# Editing a nanobody against a Bradyrhizobium cupin protein

The target is an (S)-ureidoglycine aminohydrolase cupin domain-containing protein from an unclassified Bradyrhizobium.

Target sequence, possibly a single domain: MNRLIAFRDCQVEPAINTPFFAELLSGDPTTTAWRLAKTDDGQVSSGFWSATPAKWRMDYKVWEFCQILEGTCVITPDGGLPQEFGPGDTFVCEPGLCGTWEVTSLLKKAFVVRRV

Starting nanobody, numbered sequentially along the chain: QVKLEESGGGSVQAGGSLRLSCAASGHTSGIVVMGWFRQVPGKEREGVARINTGSGRTWYADSVRDRFTISQDNAKNTVYLQMNSLKLEDTAIYYCTLIRVSRRPRLGLTLVWGQGTQVTVSS

Predicted starting complex, target first:
């Protein structure tokens, strides 16, 4: 196993969660995760994620960096203002973030998730 | 490439029924969702019904819930839309759609569209 993993060269069986089991508020999403790189202890994972339009409640138990590659989404922390993100935007969702995630157009993102 | 072959459209009086079919052929690996959108001339396309091909879970737009039923025959990569109690407002072009998921992450999700089938409901 070499120490450089170029995501463009990877093929993996995608994890498909077309029945979306989080607290779904609207839509009928198809979500897909391509988990491409993970540390040996499993604490950090990275890859790509995609979803069709939907809105759901979130309760972050992990640290997640996101970079939007295609499409748009709106994230609304409980007690906070909605924020829209589109291609090129980056953000972090920290453990304890509660609120709503909305995919408003077919979304593709890169992610890094760290377990706490 | 994957192809969609649609059939079952036509004309019917209000209160009548029609059944649409859509068969996927060609490169069918990775199909995870099949369903229909419809478009009334001069308006935006809207989702009508979808089925997760693996789990069989269905979704319907509120405007068609309890009147339309989507079902599948996985052996044939085919889905059916049974349309009952048809209304004038159901007149549209119905497009079969599917979602394929690639093992190559850059390709992601691909939404494929059929040619469309006219459904006309008359009084």

All structures and outcomes here were computed rather than measured, with each design judged at its predicted interface.

## Mutant 1

The edits p.Ser55Gly/p.Trp59Leu scored about level with the starting design, which was kept. In the binder's CDR2 loop, Ser55 had only grazed target Pro19, so glycine gave up little. Leu59 packed against target Asp28 as tryptophan had, suggesting that a smaller hydrophobic side chain could supply that contact.

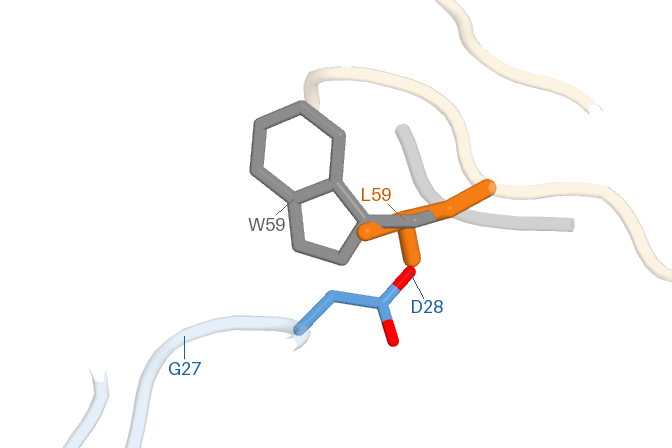
Edit p.Trp59Leu near Gly27 and Asp28, with the old side chain gray, the new one orange and target residues blue. Dashes in these pictures mark polar contacts in a single prediction; the text follows the consensus of the predictions, so the two can differ.

## Mutant 2

The pair p.Asn52Leu/p.Leu111Glu scored above the starting design and became the best design so far. In CDR2, position 52 exchanged packing on target Thr18 for a light touch on Ile16, while Glu111 in CDR3 just reached target Thr52.

Larger changes occurred elsewhere. Binder Val32 left target Ile16, but Ile31 gained packing on target Pro14, framework Phe37 met target Asp28, and Arg50 hydrogen-bonded to the Asp28 backbone. The benefit may have come from this resettling of the binder.

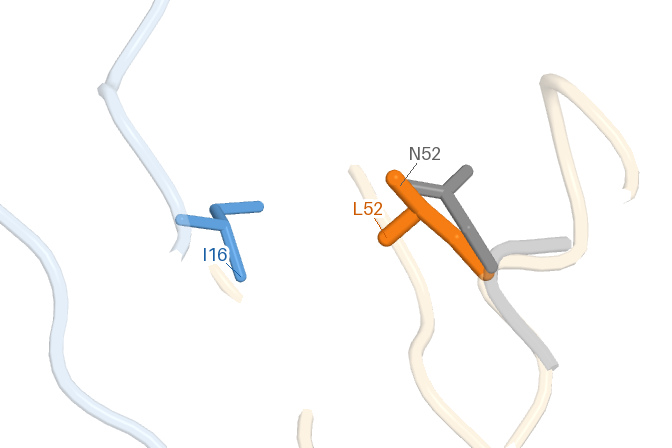
Edit p.Asn52Leu near target Ile16, with the old binder laid onto the new pose.

## Mutant 3

With p.Ile99Phe/p.Pro105Tyr, both in CDR3, the mutant scored far below the best design so far and was dropped. Phe99 only brushed target Thr30, where isoleucine had packed. Tyr105 kept proline's contacts with target Trp34, Leu36 and Phe48 and added Phe7 and Arg8, but binder Leu109 lost target Ser50. The bulky rings, or the loss of proline's rigidity, may have distorted the loop.

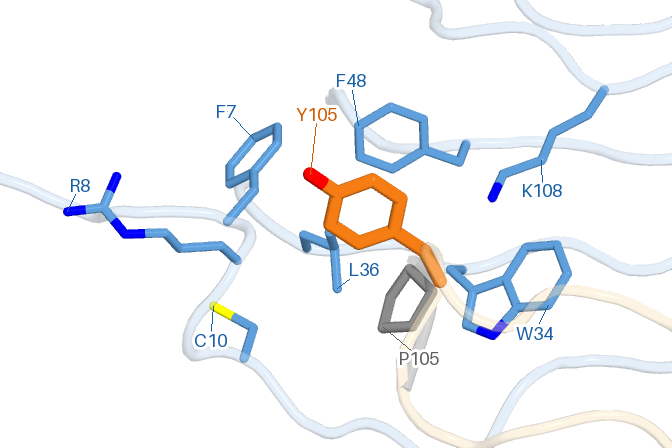
Edit p.Pro105Tyr among target Phe7, Arg8, Trp34, Leu36 and Phe48.

## Mutant 4

The CDR3 edits p.Ser102Ile/p.Leu109Tyr were computed to be strongly unfavorable and were discarded. Ser102 had made a backbone hydrogen bond to target Trp34, and Leu109 had packed on target Ser50 and Leu106. The mutant could not be placed reliably, so crowding by the larger side chains is only a guess.

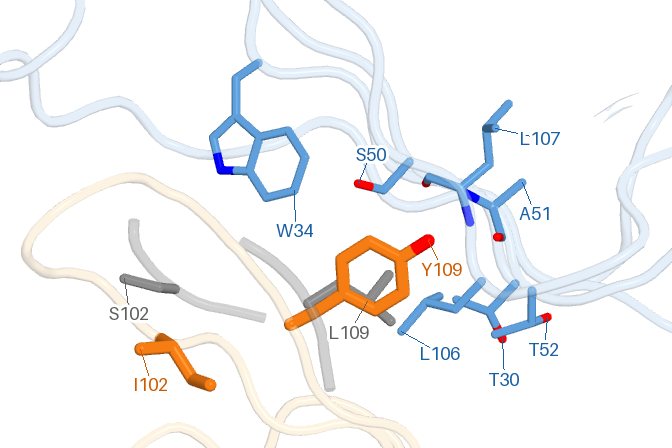
Edits p.Leu109Tyr/p.Ser102Ile near target Trp34, Ser50 and Leu106, with the mutant laid onto the earlier design's pose.

## Mutant 5

Combining p.Ile31Val/p.Arg50Gln/p.Arg106Tyr scored far below the best design so far, which stood. No dependable binding pose emerged. Ile31 in CDR1 had packed on target Pro14 and Ile16, and Arg106 in CDR3 had faced the like-charged target Arg8. The likeliest cost was at Arg50 in CDR2, which had formed a salt bridge with target Asp28 and hydrogen bonds along Asp28 to Thr30. Neutral glutamine cannot supply that charge pairing.

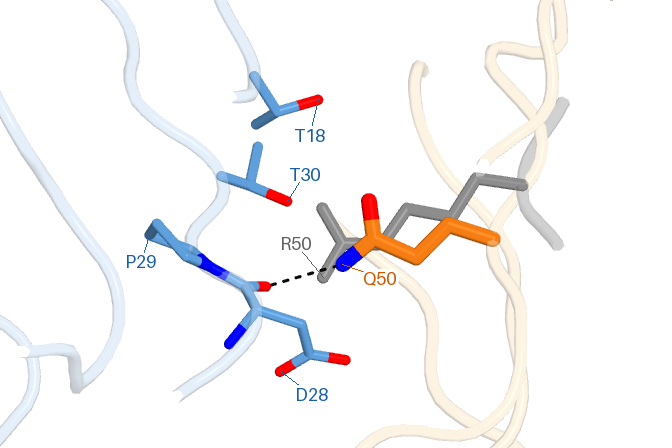
Edit p.Arg50Gln near target Thr18, Asp28, Pro29 and Thr30.

## Mutant 6

The set p.Arg50Gly/p.Arg106Asp/p.Leu109Ile was computed to be highly unfavorable and was not kept. Its pose was also uncertain. Asp106 could in principle attract target Arg8, but glycine removed the whole side chain that had held target Asp28. This again pointed to binder Arg50, although Arg106 changed in both mutants and Leu109 changed here too.

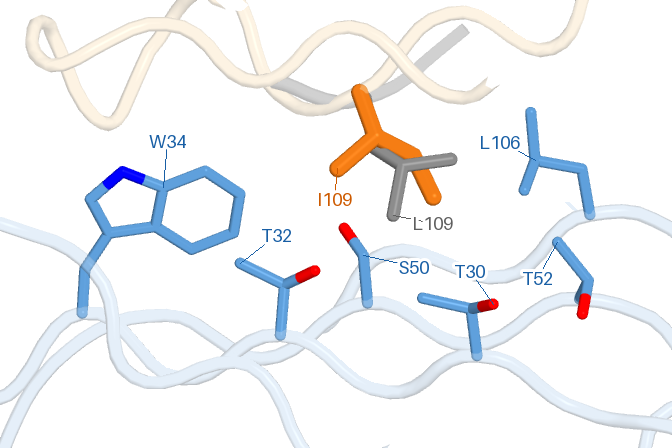
Edit p.Leu109Ile near target Trp34, Ser50 and Leu106.

## Mutant 7

The edits p.Trp59Phe/p.Arg103Lys/p.Arg104Gln scored below the best design so far and were set aside. In CDR3, Lys103 preserved the backbone hydrogen bond with target Val12 and the salt bridge with Glu13, and Gln104 still packed on target Gln11. Phe59, however, lost target Asp28. Binder Val32 regained target Ile16, but Ile31 left target Pro14 and Arg57 lost its hydrogen bond to the Ile16 backbone. Even conservative edits apparently shifted the neighboring loops.

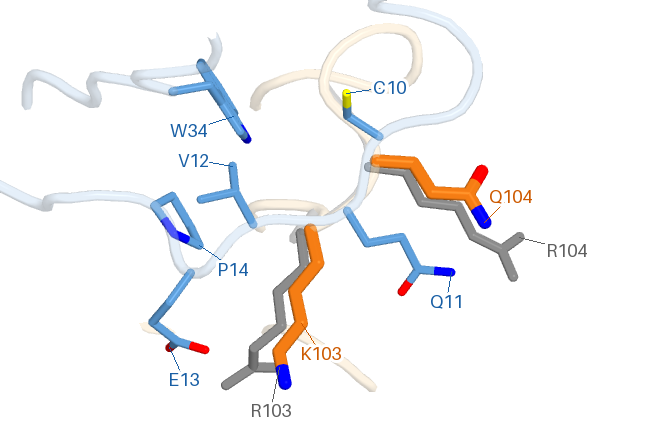
Edits p.Arg103Lys/p.Arg104Gln beside target Gln11, Val12 and Glu13.

## Mutant 8

The pair p.Val101Thr/p.Leu109Ile was computed to be unfavorable and went no further. Val101 in CDR3 had packed among target Pro14, Ile16, Thr32 and Trp34. Threonine, similar in shape but polar, made only faint contact, probably because a hydroxyl suits this largely hydrophobic patch poorly. Ile109 added target Thr32 and Ala51, while binder Ile31 and Arg57 again lost their holds on target Pro14 and Ile16.

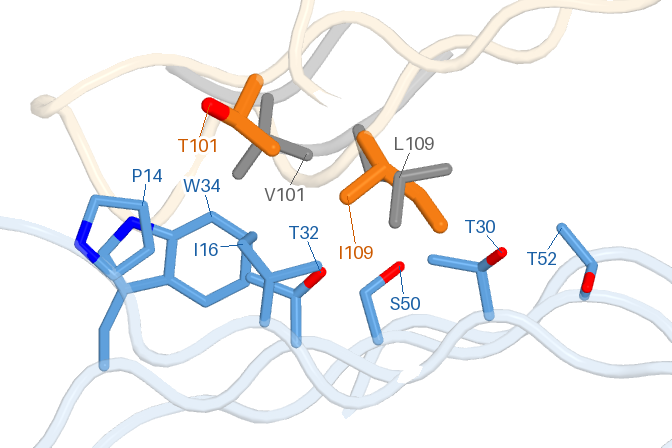
Edits p.Leu109Ile/p.Val101Thr near target Pro14, Ile16, Thr32, Trp34 and Ser50.

## Mutant 9

With p.Val33Ile/p.Arg57Lys/p.Leu109Phe, the mutant scored about even with the best design so far and did not replace it. Ile33 in CDR1 still packed on target Ile16, while Lys57 lost arginine's hydrogen bond to that residue's backbone. Phe109 kept target Ser50 and traded Leu106 for Trp34. An aromatic ring was thus tolerated here, so size at 109 seems insufficient to explain mutant 4.

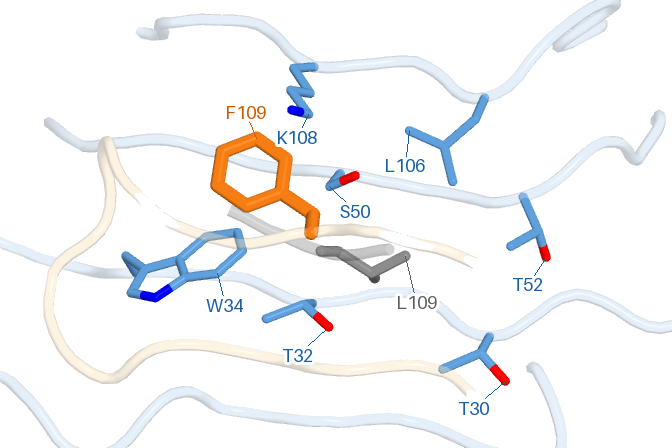
Edit p.Leu109Phe near target Trp34, Ser50 and Leu106.

## Mutant 10

The combination p.Trp59Asp/p.Arg103Asn/p.Arg104Tyr scored below the best design so far and was dropped. Asp59 replaced tryptophan's packing on target Thr18, Pro19 and Asp28 with a negative charge near Asp28, a likely repulsion. Asn103 kept the backbone bond with target Val12 but lost the Glu13 salt bridge. Tyr104 gained a hydrogen bond to target Gln11, which apparently could not offset these changes and the contacts lost by binder Ile31, Phe37 and Arg57.

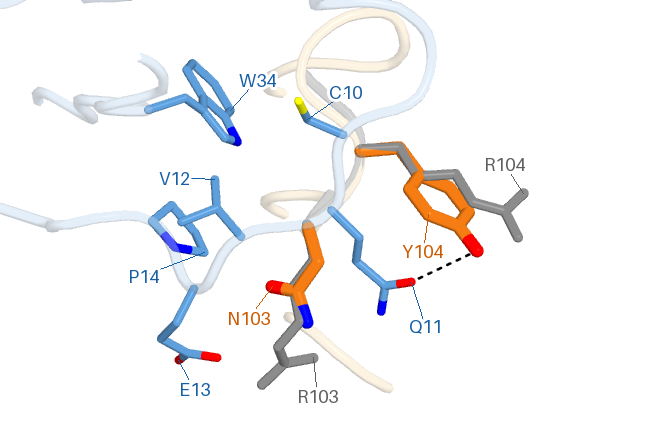
Edits p.Arg103Asn/p.Arg104Tyr beside target Gln11, Val12 and Glu13.

## Mutant 11

The edits p.Arg104Asn/p.Leu109Val scored above the best design so far and were carried forward. Arg104 had packed on target Gln11, whereas Asn104 lightly touched Arg8, Cys10, Gln11 and Trp34. Position 109 moved from target Ser50 and Leu106 onto Trp34. Hydrophobic packing on that ring, or less positive charge near target Arg8, may have helped, but the edits were not tested separately.

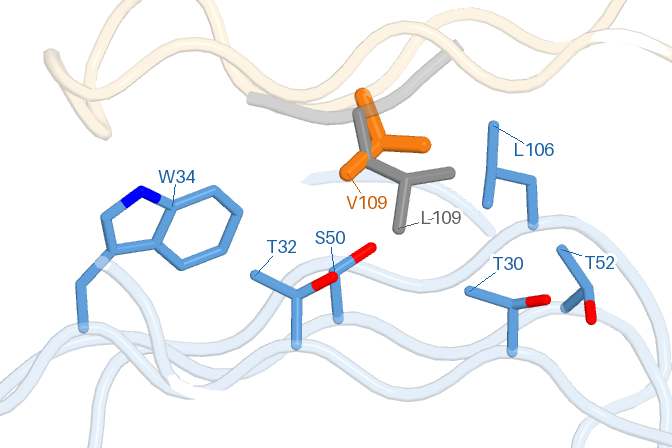
Edit p.Leu109Val near target Trp34, Ser50 and Leu106.

## Mutant 12

The pair p.Ser102Arg/p.Val109Ile was computed to be strongly unfavorable, and mutant 11 remained the best design so far. Arg102 kept the backbone hydrogen bond to target Trp34, while Ile109 left that residue for Ser50 and Leu106. Leucine had made those same contacts, so the switch hardly explains so large a drop. As in mutant 4, a large side chain at 102 may have fitted poorly.

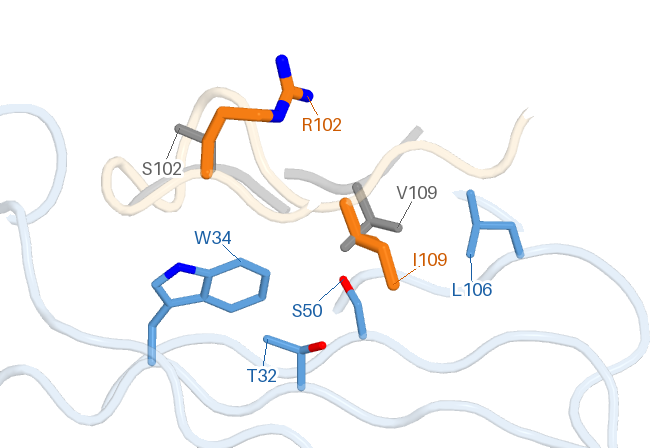
Edits p.Val109Ile/p.Ser102Arg near target Thr32, Trp34, Ser50 and Leu106.

## Mutant 13

With p.Ile99His/p.Pro105Leu, the mutant scored far below the best design so far and was discarded. Its placement was too uncertain to assign contacts. Ile99 had packed on target Thr30, and Pro105 had rested on target Trp34 and Phe48, with a backbone hydrogen bond to Lys108. Leucine is hydrophobic but lacks proline's backbone constraint. Because mutant 3 changed the same positions, their effects remained entangled.

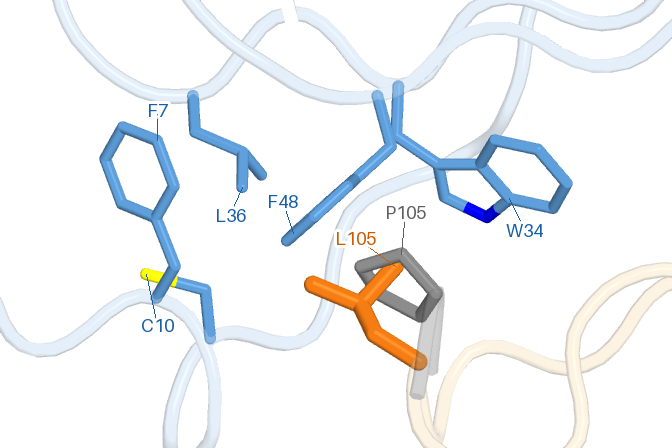
Edit p.Pro105Leu near target Trp34, Leu36 and Phe48.

## Mutant 14

The edits p.Ile99Arg/p.Asn104Lys were computed to be very unfavorable and were not kept. Arg99 packed on target Thr52 as well as Thr30, and Lys104 packed on target Gln11, so the contacts did not explain the result. One possibility is that the new charge at 99 was partly buried without an acidic partner.

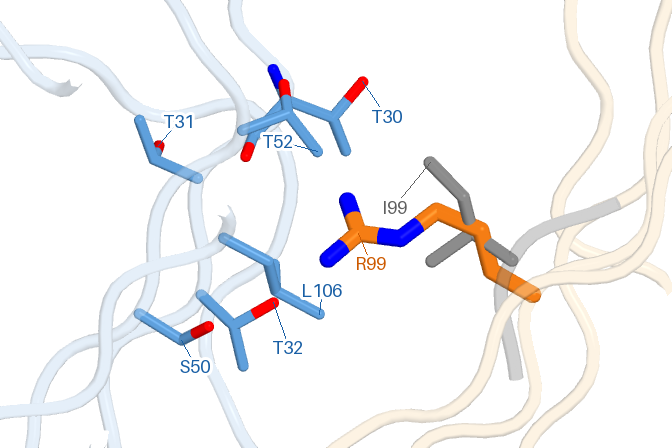
Edit p.Ile99Arg near target Thr30, Thr32 and Thr52.

## Mutant 15

The pair p.Ile31Leu/p.Arg103Phe scored below the best design so far and was set aside. Leu31 retained isoleucine's packing on target Pro14 and Ile16. Phe103 kept the backbone bond with target Val12 and lay against Val12, Glu13 and Pro14, but could form no salt bridge. That loss plausibly mattered, although mutant 7 had kept the bridge and also declined.

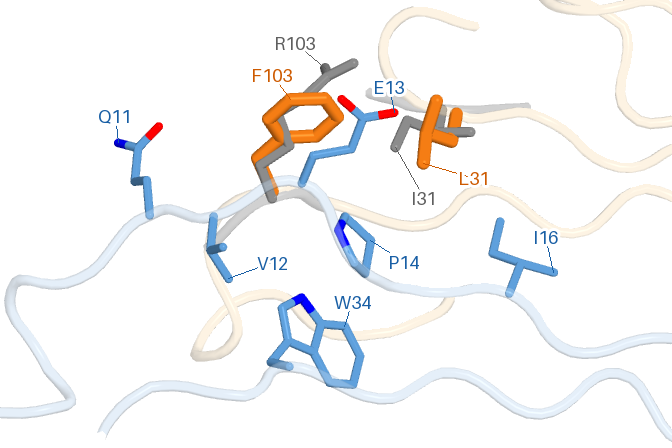
Edits p.Arg103Phe/p.Ile31Leu near target Val12, Glu13, Pro14 and Ile16.

## Mutant 16

Together, p.Ile31Arg/p.Asn104Val/p.Gly108Glu were computed to be strongly unfavorable and were dropped. The prediction gave no trustworthy pose. Binder Asn104 and Gly108 had made only light contacts, both near target Trp34, whereas Ile31 had packed on target Pro14 and Ile16. Placing a charge against those hydrophobic residues was a plausible cause.

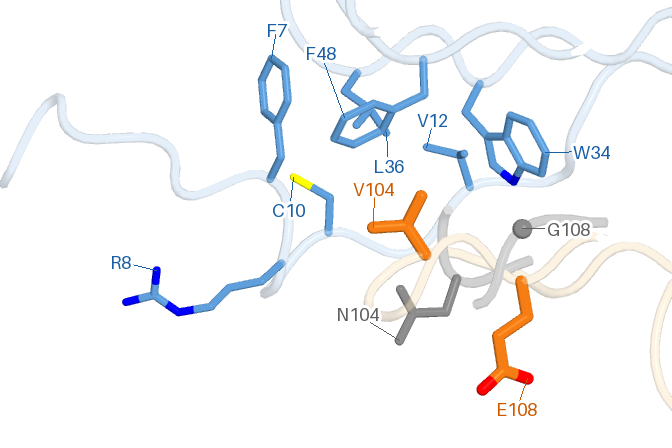
Edits p.Asn104Val/p.Gly108Glu near target Arg8, Cys10 and Trp34.

## Mutant 17

The set p.Ile31His/p.Ile99Asn/p.Arg103Met scored far below the best design so far, which stayed in place. His31 kept its packing and added a hydrogen bond to target Glu13, but Met103 lost the salt bridge to that residue. Asn99 left target Thr30 and only skimmed Thr52. Binder Trp59 also lost target Asp28, and Val101 lost target Trp34, suggesting a broadly loosened interface.

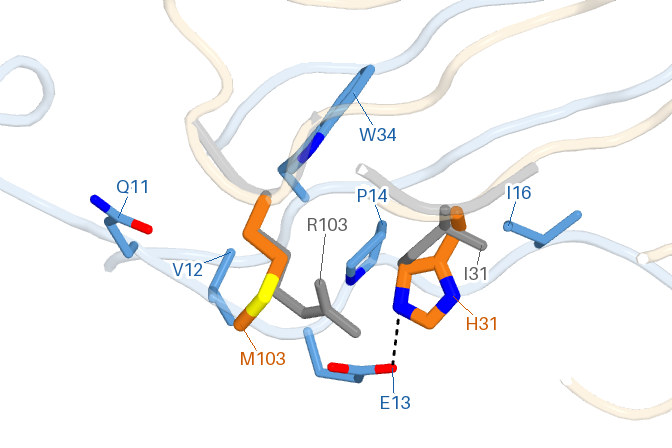
Edits p.Arg103Met/p.Ile31His near target Val12, Glu13, Pro14 and Ile16.

## Mutant 18

The CDR3 edits p.Ile99Leu/p.Leu107Arg/p.Gly108Gln scored above the best design so far and took its place. Leu99 extended isoleucine's packing from target Thr30 to Thr52 while staying hydrophobic and uncharged. Arg107 made a backbone hydrogen bond to target Lys108, where leucine had no lasting contact, and Gln108 just reached target Glu70.

Framework Gly47 gained a backbone hydrogen bond to target Asp28, and binder Arg106 no longer held its charge close to target Arg8. These changes apparently outweighed binder Val101 leaving target Pro14 and Ile16.

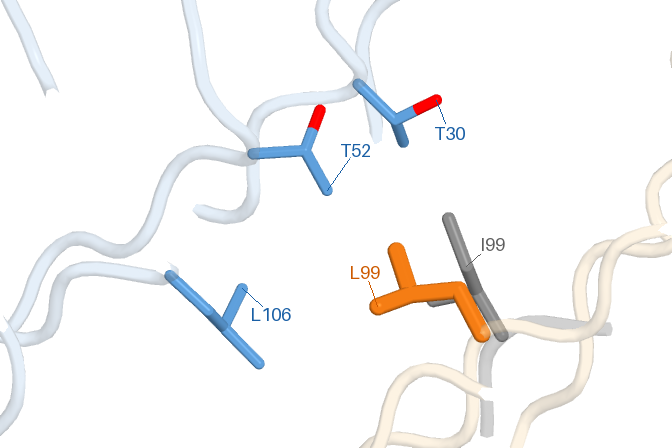
Edit p.Ile99Leu near target Thr30, Thr52 and Leu106.

## Mutant 19

With p.Val32Tyr/p.Ser55Asp/p.Gln108Gly, the mutant scored about the same as the best design so far and was not adopted. Binder positions 32 and 55 had no stable target contact before or after. Gly108 returned to grazing target Trp34 and Lys108. Binder Val101 regained target Pro14 and Ile16, while Arg50 lost its salt bridge to target Asp28, changes that may have balanced. The tie suggested that Gln108 was not essential to the previous gain.

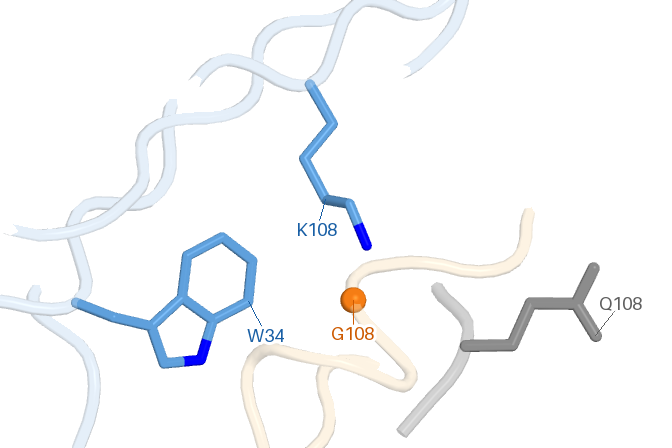
Edit p.Gln108Gly near target Trp34 and Lys108, with the old binder laid onto the new pose.

## What the predictions favor

Mutant 18 was the best overall, scoring far above the starting design with a confidently predicted interface. It carried p.Asn52Leu/p.Ile99Leu/p.Arg104Asn/p.Leu107Arg/p.Gly108Gln/p.Leu109Val/p.Leu111Glu.

Final sequence: QVKLEESGGGSVQAGGSLRLSCAASGHTSGIVVMGWFRQVPGKEREGVARILTGSGRTWYADSVRDRFTISQDNAKNTVYLQMNSLKLEDTAIYYCTLLRVSRNPRRQVTEVWGQGTQVTVSS

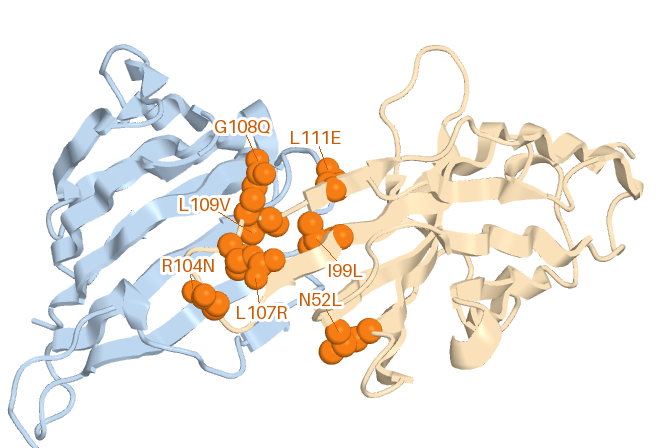
The final complex, with the target pale blue, the binder pale orange and side chains that differ from the start as orange spheres.

Every mutant combined edits, so preferences at single positions remain inferences. The predictions favored compact hydrophobic CDR3 side chains around target Trp34: Val101, Val109 and Pro105, which also covered target Phe48. They favored a small Ser102, bonded to Trp34 through its backbone, and Leu99 against target Thr30 and Thr52. In CDR1, Ile31 and Val33 supplied hydrophobic contact with target Pro14 and Ile16.

Arginines suited the target's acidic residues. Binder Arg50 paired with target Asp28, alongside framework Phe37 and Gly47, with a hydrophobic residue at 59 nearby. Binder Arg103 paired with target Glu13 and bonded to the Val12 backbone. Short, neutral Asn104 suited the surface at target Gln11, and the backbones of binder Pro105 and Arg107 engaged target Lys108.

The predictions argued against replacing Arg50, Arg103 or Pro105, enlarging Ser102, placing an acid at 59, or putting polar or charged side chains at 31, 99 or 101. Aromatic rings at 99 and isoleucine at 109 also appeared only in lower-scoring edits. Above all, they favored side chains that matched the local chemistry while leaving these anchors in place.